Engineer: The target is an expansin from Triticinae, possibly just one domain of it, and the binder is a 91-residue minibinder.

Target sequence: MRFTINGNDYFELVTVANVGGSGVVSQMWIKGSKTNWMVMSRNWGASWQSNAYLNGQSLSFKVQTDDGRVVMADNVAPSNWWFGGTYTSWQQF

Starting binder: DNLARVVELVKQLLTFLADVYAVLKRHGASEEVLKKIKNYYYKFAKIAGDKELVLKNAEEFIKVVEELDIPEELRDFIVMRLKDFIDYLRQ

Predicted structure:
């Protein structure tokens, strides 16, 4: 799975590509290296939003598909990630 | 076209506005700014099934956001997201 991180200092706006299984993402979570898991808000255009300040932290994602299956991509974005970056995990459904 | 699609997109817009409200409040936005966001939240909720009213009010709301006393980076982001919402809803 590939995670593209956009946004600014106030929001992270994340899209995920190459989703296996049903291919329909129903929920996402984000975790910084200094945070717990936080639920993300669905936006339009297959985007997911976090309101947390996560600059300088490595990022992990949980992805749930509409069949209820969940995959975790641990530390997929390094601590020096930046907006516009795409980060790949080999975790898959 | 589809009433269910329009309602679903408006629900996503309402979630976005709730997130905008929370971020602005956390960063010390004035009560006047917060009230304007909240008023548009309720306005969109009332008209959620009416595509043309949603489009009209989203265009009006962009003009309101452009004049808000908030950080430029955040203002530009909100305006960009609202313009993208309008384009997506029109499809």
């Amino acid at each position: 799975m590939r995670f593209t991180i956009n946004g600014n200092d106030y929001f992270e706006l994340v899209t995920v590509a190459n989703v296996g299984g049903s291919g329909v993402v129903s929920q996402m979570w984000i975790k910084g290296s200094k945070t717990n898991w936080m639920v993300m808000s669905r936006n339009w255009g297959a985007s997911w939003q976090s309101n947390a300040y996560l600059n300088g932290q490595s990022l992990s994602f949980k992805v749930q598909t509409d069949d209820g299956r969940v995959v975790m991509a641990d530390n997929v974005a390094p601590s020096n990630w930046w907006f516009g970056g795409t980060y790949t995990s080999w975790q898959q459904f | 076209d589809n009433l269910a699609r329009v309602v679903e997109l408006v629900k996503q817009l309402l979630t976005f506005l709730a997130d905008v409200y929370a971020v602005l409040k956390r960063h010390g936005a004035s009560e006047e700014v917060l009230k304007k966001i909240k008023n548009y939240y309720y306005k969109f909720a009332k008209i959620a099934g009416d595509k043309e009213l949603v489009l009209k009010n989203a265009e009006e709301f962009i003009k309101v956001v452009e004049e808000l006393d908030i950080p430029e980076e955040l203002r530009d982001f909100i305006v960009m997201r609202l313009k993208d919402f309008i384009d997506y809803l029109r499809q």

Where does the binder sit?

Analyst: On a site made mostly of loops. Binder helices 1 and 4 lie against the target's aromatic Y10, F11 and W44, with polar contacts to neighbours such as N43 and N51. All structures and binding outcomes here are computed, with no affinity measurements behind them.

Engineer: The first step is H27E, in helix 1. What happens?

Analyst: Binder H27 rests against target Y10. With glutamate, predicted binding is stronger, and this becomes the parent sequence, the best so far on which later steps build. E27 touches the same ring, so the contacts leave the gain unexplained.

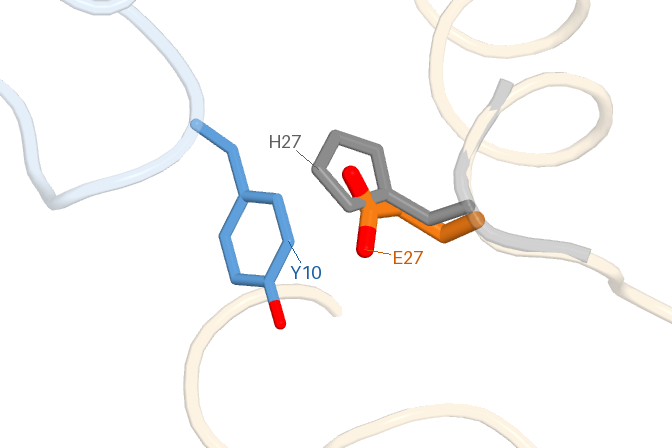
H27E beside target Y10, with the old side chain gray, the new one orange and target residues blue. Each close-up shows one of several predicted models, with close polar atoms joined by dashes; the description keeps to bonds found in a majority of the models.

Engineer: What about Q12L/F16R/E27M, all in helix 1?

Analyst: Q12 touches target R42, N43 and W44 and hydrogen-bonds to the W44 backbone; F16 meets W44, and E27 meets Y10. Predicted binding is much weaker, with no reliable placement of the binder. Arginine may suit the hydrophobic contact at 16 poorly, but the three effects cannot be separated.

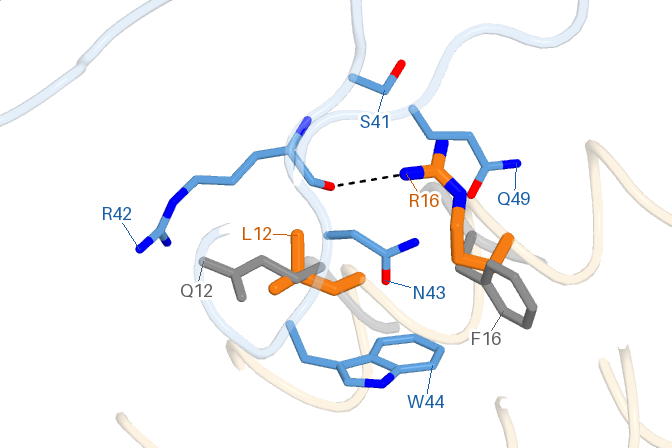
F16R and Q12L near target R42, N43 and W44.

Engineer: And F85Y/Y88Q, in helix 4?

Analyst: Both original rings lie against target W44, and Y88 also reaches G45. The pair makes predicted binding much weaker, leaving no dependable pose. Losing the ring at 88 could matter, though this step does not isolate it.

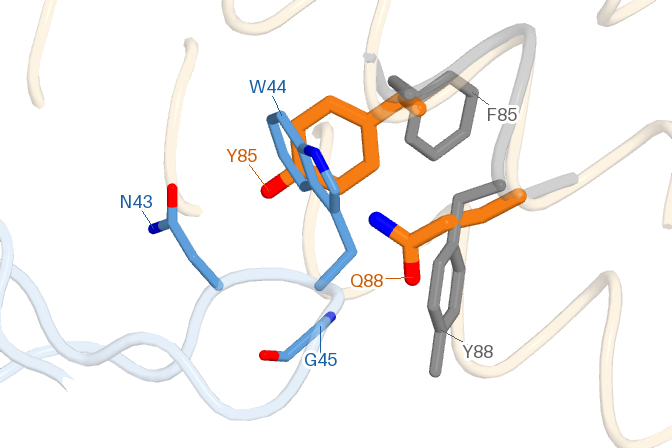
Y88Q and F85Y overlaid on the parent's pose, near target W44 and G45.

Engineer: How does V23N fare?

Analyst: V23, in helix 1, nestles among target Y10, F11 and N51. Predicted binding is weaker. Asparagine keeps only F11, although binder F77 picks up target L13. A polar amide probably fits beside two aromatic rings less well than valine does.

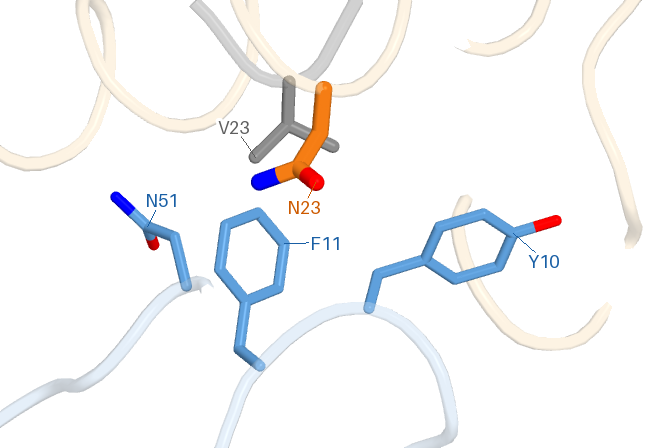
V23N with target Y10, F11 and N51.

Engineer: What does Q12L do alone?

Analyst: It replaces the glutamine that spans target R42 to W44, and predicted binding comes out weaker. Leucine still touches R42 and W44 but gives up N43 and the backbone hydrogen bond, a plausible cost in this parent sequence.

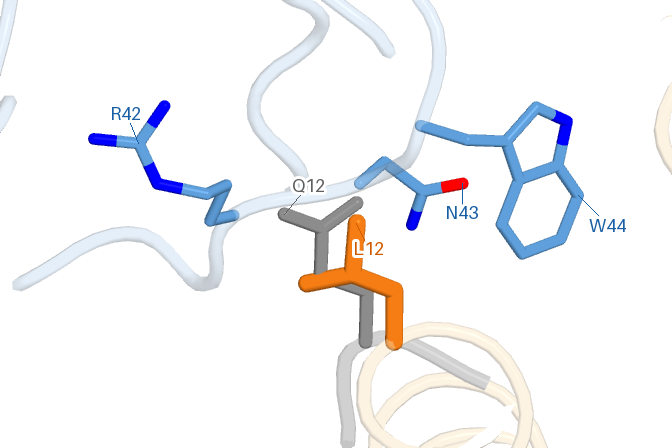
Q12L with target R42, N43 and W44.

Engineer: And Y88R?

Analyst: Y88 covers target W44 and G45. With arginine, predicted binding is much weaker and the binder's position becomes uncertain. A flexible, charged chain apparently cannot stand in for the flat ring.

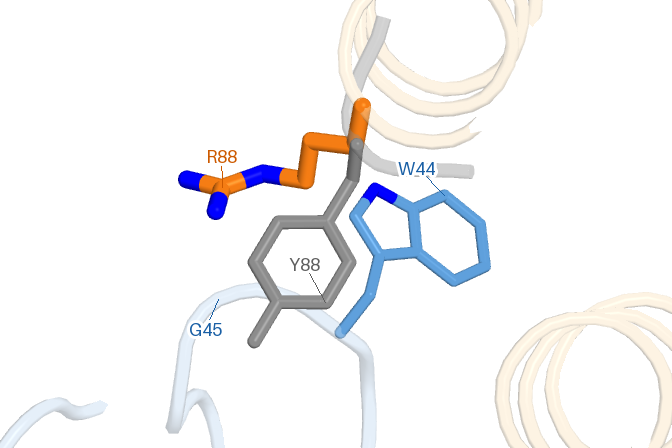
Y88R beside target W44 and G45.

Engineer: What comes of E73K/R81M/Y88E, all in helix 4?

Analyst: E73 touches target N8 and Y10, near the like-charged D9. R81 lies against L13 and W44 and hydrogen-bonds to N43, while Y88 meets W44 and G45. Predicted binding is weaker. K73 makes no lasting contact, and E88 only grazes W44. M81 keeps its packing, trading the N43 bond for a backbone bond to W44. Binder F77 gains L13, but D84 loses its hydrogen bond to W44. The losses seem to outweigh any relief of charge repulsion.

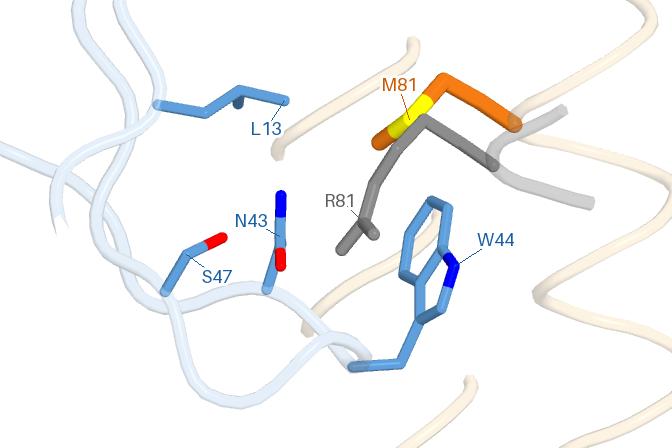
R81M with target L13, N43 and W44.

Engineer: What about F85K?

Analyst: F85 sits against target W44. Lysine gives much weaker predicted binding and no trustworthy pose, probably because it puts a charge where two hydrophobic rings meet.

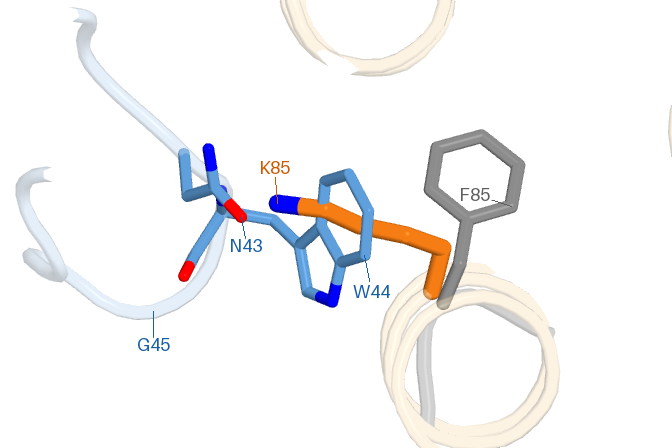
F85K overlaid on the parent's pose, near target N43, W44 and G45.

Engineer: Next is D1S/D19L/E84 in place of D84, that is, D1S/D19L/D84E. What changes?

Analyst: D1, at the binder's tip, has no steady contact. D19 in helix 1 hydrogen-bonds to target S41 and N51, and D84 in helix 4 to W44. Predicted binding is stronger, and all three substitutions carry forward. L19 packs against Q49 and N51, with a backbone hydrogen bond to N51; S1 stays clear and E84 just brushes W44. Elsewhere, binder F77 gains G7 and L13 and R81 adds a backbone bond to W44, while E73 leaves Y10 and Y88 leaves W44. Burying leucine may cost less than burying aspartate, but no substitution is isolated.

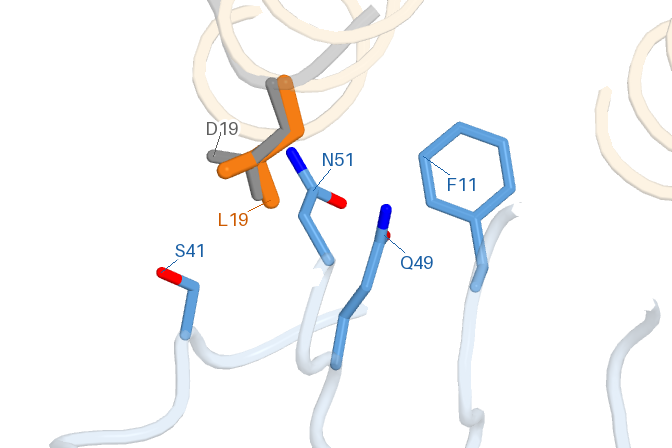
D19L with target F11, S41, Q49 and N51.

Engineer: And L9N/F77M/F85M?

Analyst: L9 in helix 1 skims target W44. F77 in helix 4 spans G7, N8, F11 and L13, and F85 meets W44. Predicted binding is much weaker, with no credible bound arrangement. Removing two rings and a leucine together probably strips away too much hydrophobic packing.

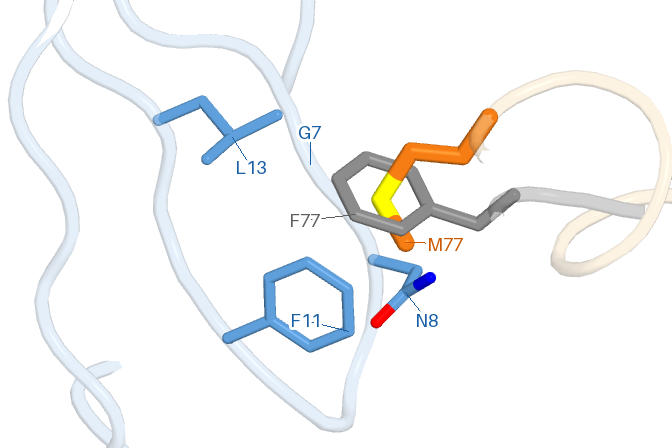
F77M with target G7, N8, F11 and L13.

Engineer: How does Q12L/F85Y turn out?

Analyst: Q12 still spans target R42 to W44 with its backbone hydrogen bond, and F85 meets W44. Predicted binding is stronger, so both join the parent sequence. L12 touches R42 and W44, and Y85 preserves the ring contact. Since Q12L alone weakens predicted binding in the earlier parent, either the tyrosine or the changed background may make the difference.

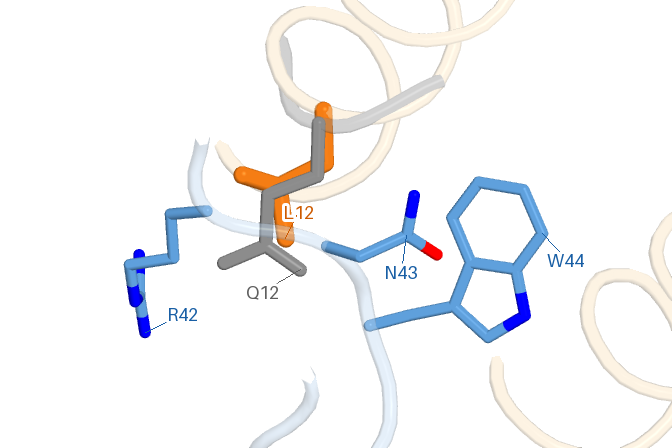
Q12L beside target R42, N43 and W44.

Engineer: What about A22E/R81Q/Y88Q?

Analyst: A22 in helix 1 scarcely reaches target N51. R81 touches L13 and W44 and hydrogen-bonds to N43 and the W44 backbone, and Y88 now rests on G45. Together they give much weaker predicted binding and no settled pose, without showing which is responsible.

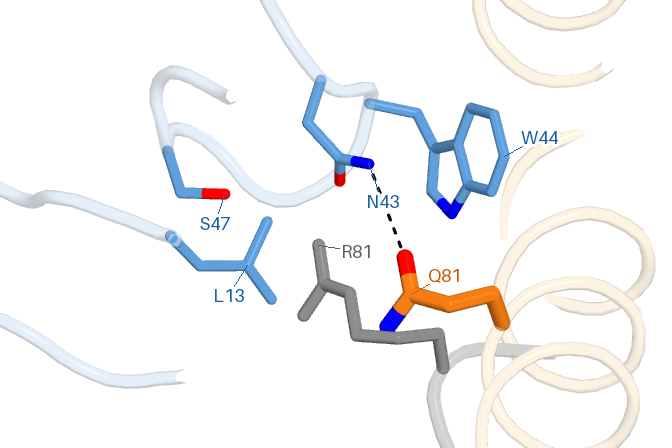
R81Q with target L13, N43 and W44.

Engineer: And Y88Q by itself?

Analyst: Y88's only packing partner in this parent is target G45. Predicted binding is much weaker, and the pose is again unreliable. This substitution could account for the previous result, and it suggests the ring matters more than its sparse contacts imply.

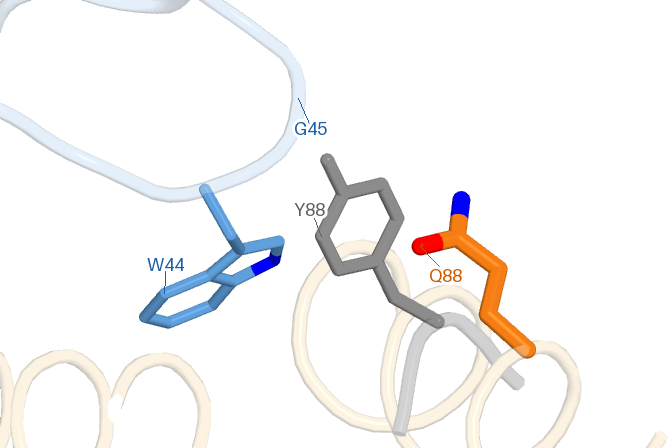
Y88Q overlaid on the parent's pose, near target W44 and G45.

Engineer: What does E84I do?

Analyst: E84 makes only glancing contact with target W44. Isoleucine leaves predicted binding much weaker. It has no steady target contact, and binder E73 loses its packing on D9. Those small changes do not explain so large a drop, though this position may prefer a polar side chain.

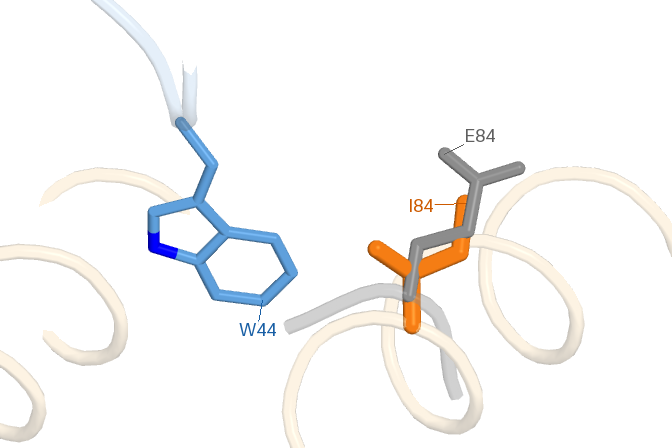
E84I near target W44.

Engineer: And A22E/A58T?

Analyst: A22 lightly touches target N51, while A58 in helix 3 has no steady target contact. Predicted binding is much weaker. The contacts are essentially unchanged and offer no reason; an effect on the binder's own fold is possible.

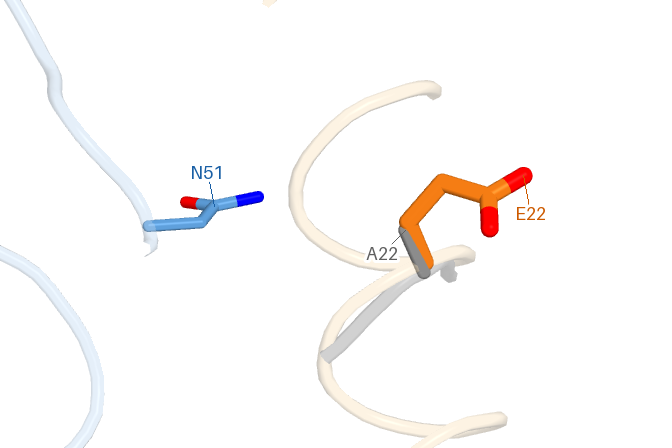
A22E near target N51.

Engineer: What happens with R81Q alone?

Analyst: R81 has its packing on target L13 and W44 and its bonds to N43 and the W44 backbone. Predicted binding is stronger, making this the new parent sequence. Q81 keeps only W44 packing, but binder L19 gains F11, E73 regains Y10, and Y88 hydrogen-bonds to the W44 backbone. Binder L13 loses W44, E73 loses D9 and F77 loses G7. The shorter, neutral side chain may let the helices settle more favorably.

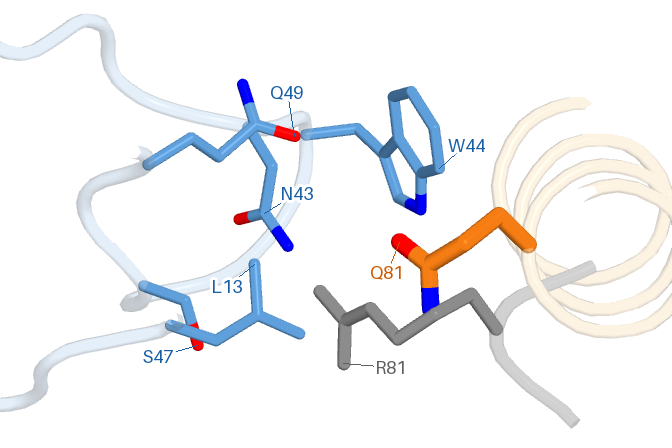
R81Q among target L13, N43, W44 and Q49.

Engineer: How about V33T/I47V/Y88Q?

Analyst: V33 and I47, in helix 2, have no lasting target contacts. Y88 now both packs against target W44 and bonds to its backbone. Predicted binding is much weaker, with no convincing pose. Y88Q is the likely cause, though the helix 2 substitutions could contribute.

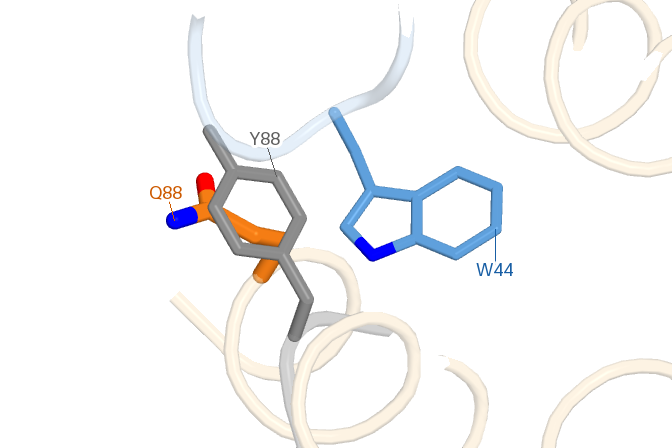
Y88Q near target W44.

Engineer: And L12M/L74H/E84D?

Analyst: L12 meets target W44, L74 in helix 4 lies against Y10 and F11, and E84 grazes W44. The result is much weaker predicted binding and an uncertain placement. Polar histidine may disrupt the packing on Y10 and F11, but it is not tested alone.

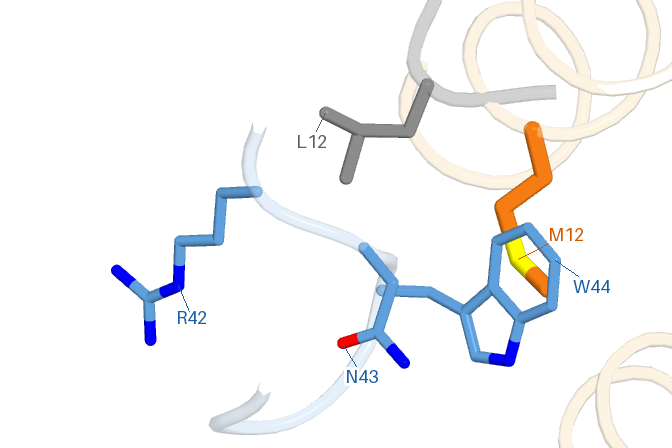
L12M overlaid on the parent's pose, near target R42, N43 and W44.

Engineer: What does Y88Q do alone in this parent?

Analyst: It replaces the tyrosine that packs on target W44 and bonds to its backbone. Predicted binding is much weaker, without a reliable pose. Glutamine can form hydrogen bonds too, so the missing ring is the likelier reason.

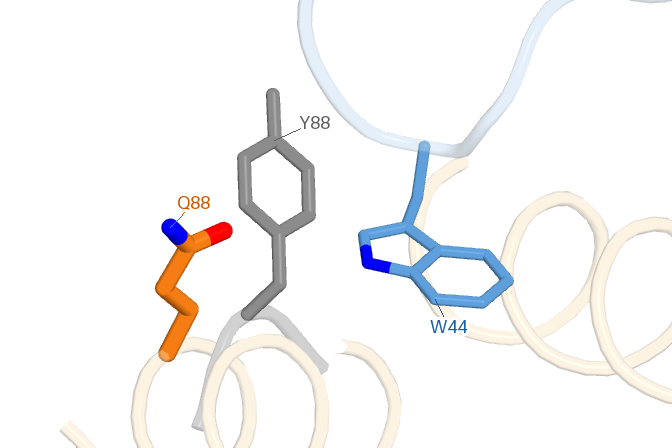
Y88Q overlaid on the parent's pose, beside target W44.

Engineer: Which design is best overall?

Analyst: The one carrying D1S/Q12L/D19L/H27E/R81Q/D84E/F85Y. Its predicted binding is much stronger than the starting binder's, and its interface is modelled with confidence.

Final binder: SNLARVVELVKLLLTFLALVYAVLKREGASEEVLKKIKNYYYKFAKIAGDKELVLKNAEEFIKVVEELDIPEELRDFIVMQLKEYIDYLRQ

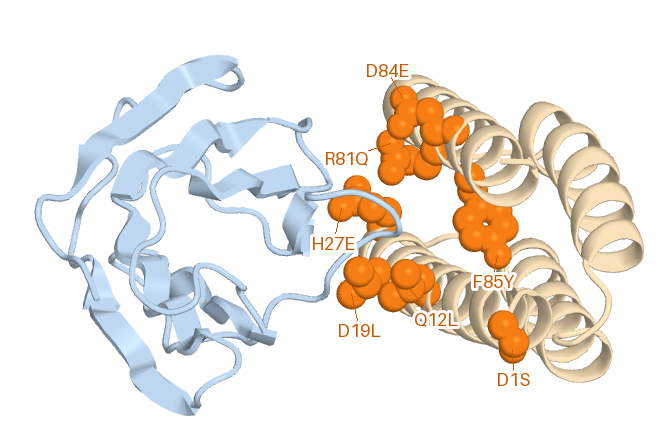
The final complex, with the target pale blue, the binder pale orange and side chains that differ from the start as orange spheres.

Engineer: So what does this target want from a binder?

Analyst: The predictions favor covering two aromatic patches. Target W44 is surrounded by binder L9, L12, F16, Q81, Y85 and Y88. They favor tyrosine at 88, an aromatic ring at 85, and glutamine over arginine at 81, with leucine at 12 succeeding only alongside Y85 in a later parent.

Target Y10 and F11 are covered by hydrophobic F16, L19, V23, P71, L74 and F77, with E27 and E73 at the rim and R26 bonding to the target's N51 backbone. Of these, single substitutions support valine over asparagine at 23 and glutamate over histidine at 27.

The predictions disfavor losing the ring at 88, lysine at 85, isoleucine at 84, and the combinations that put polar or charged side chains at 16, 22 or 74.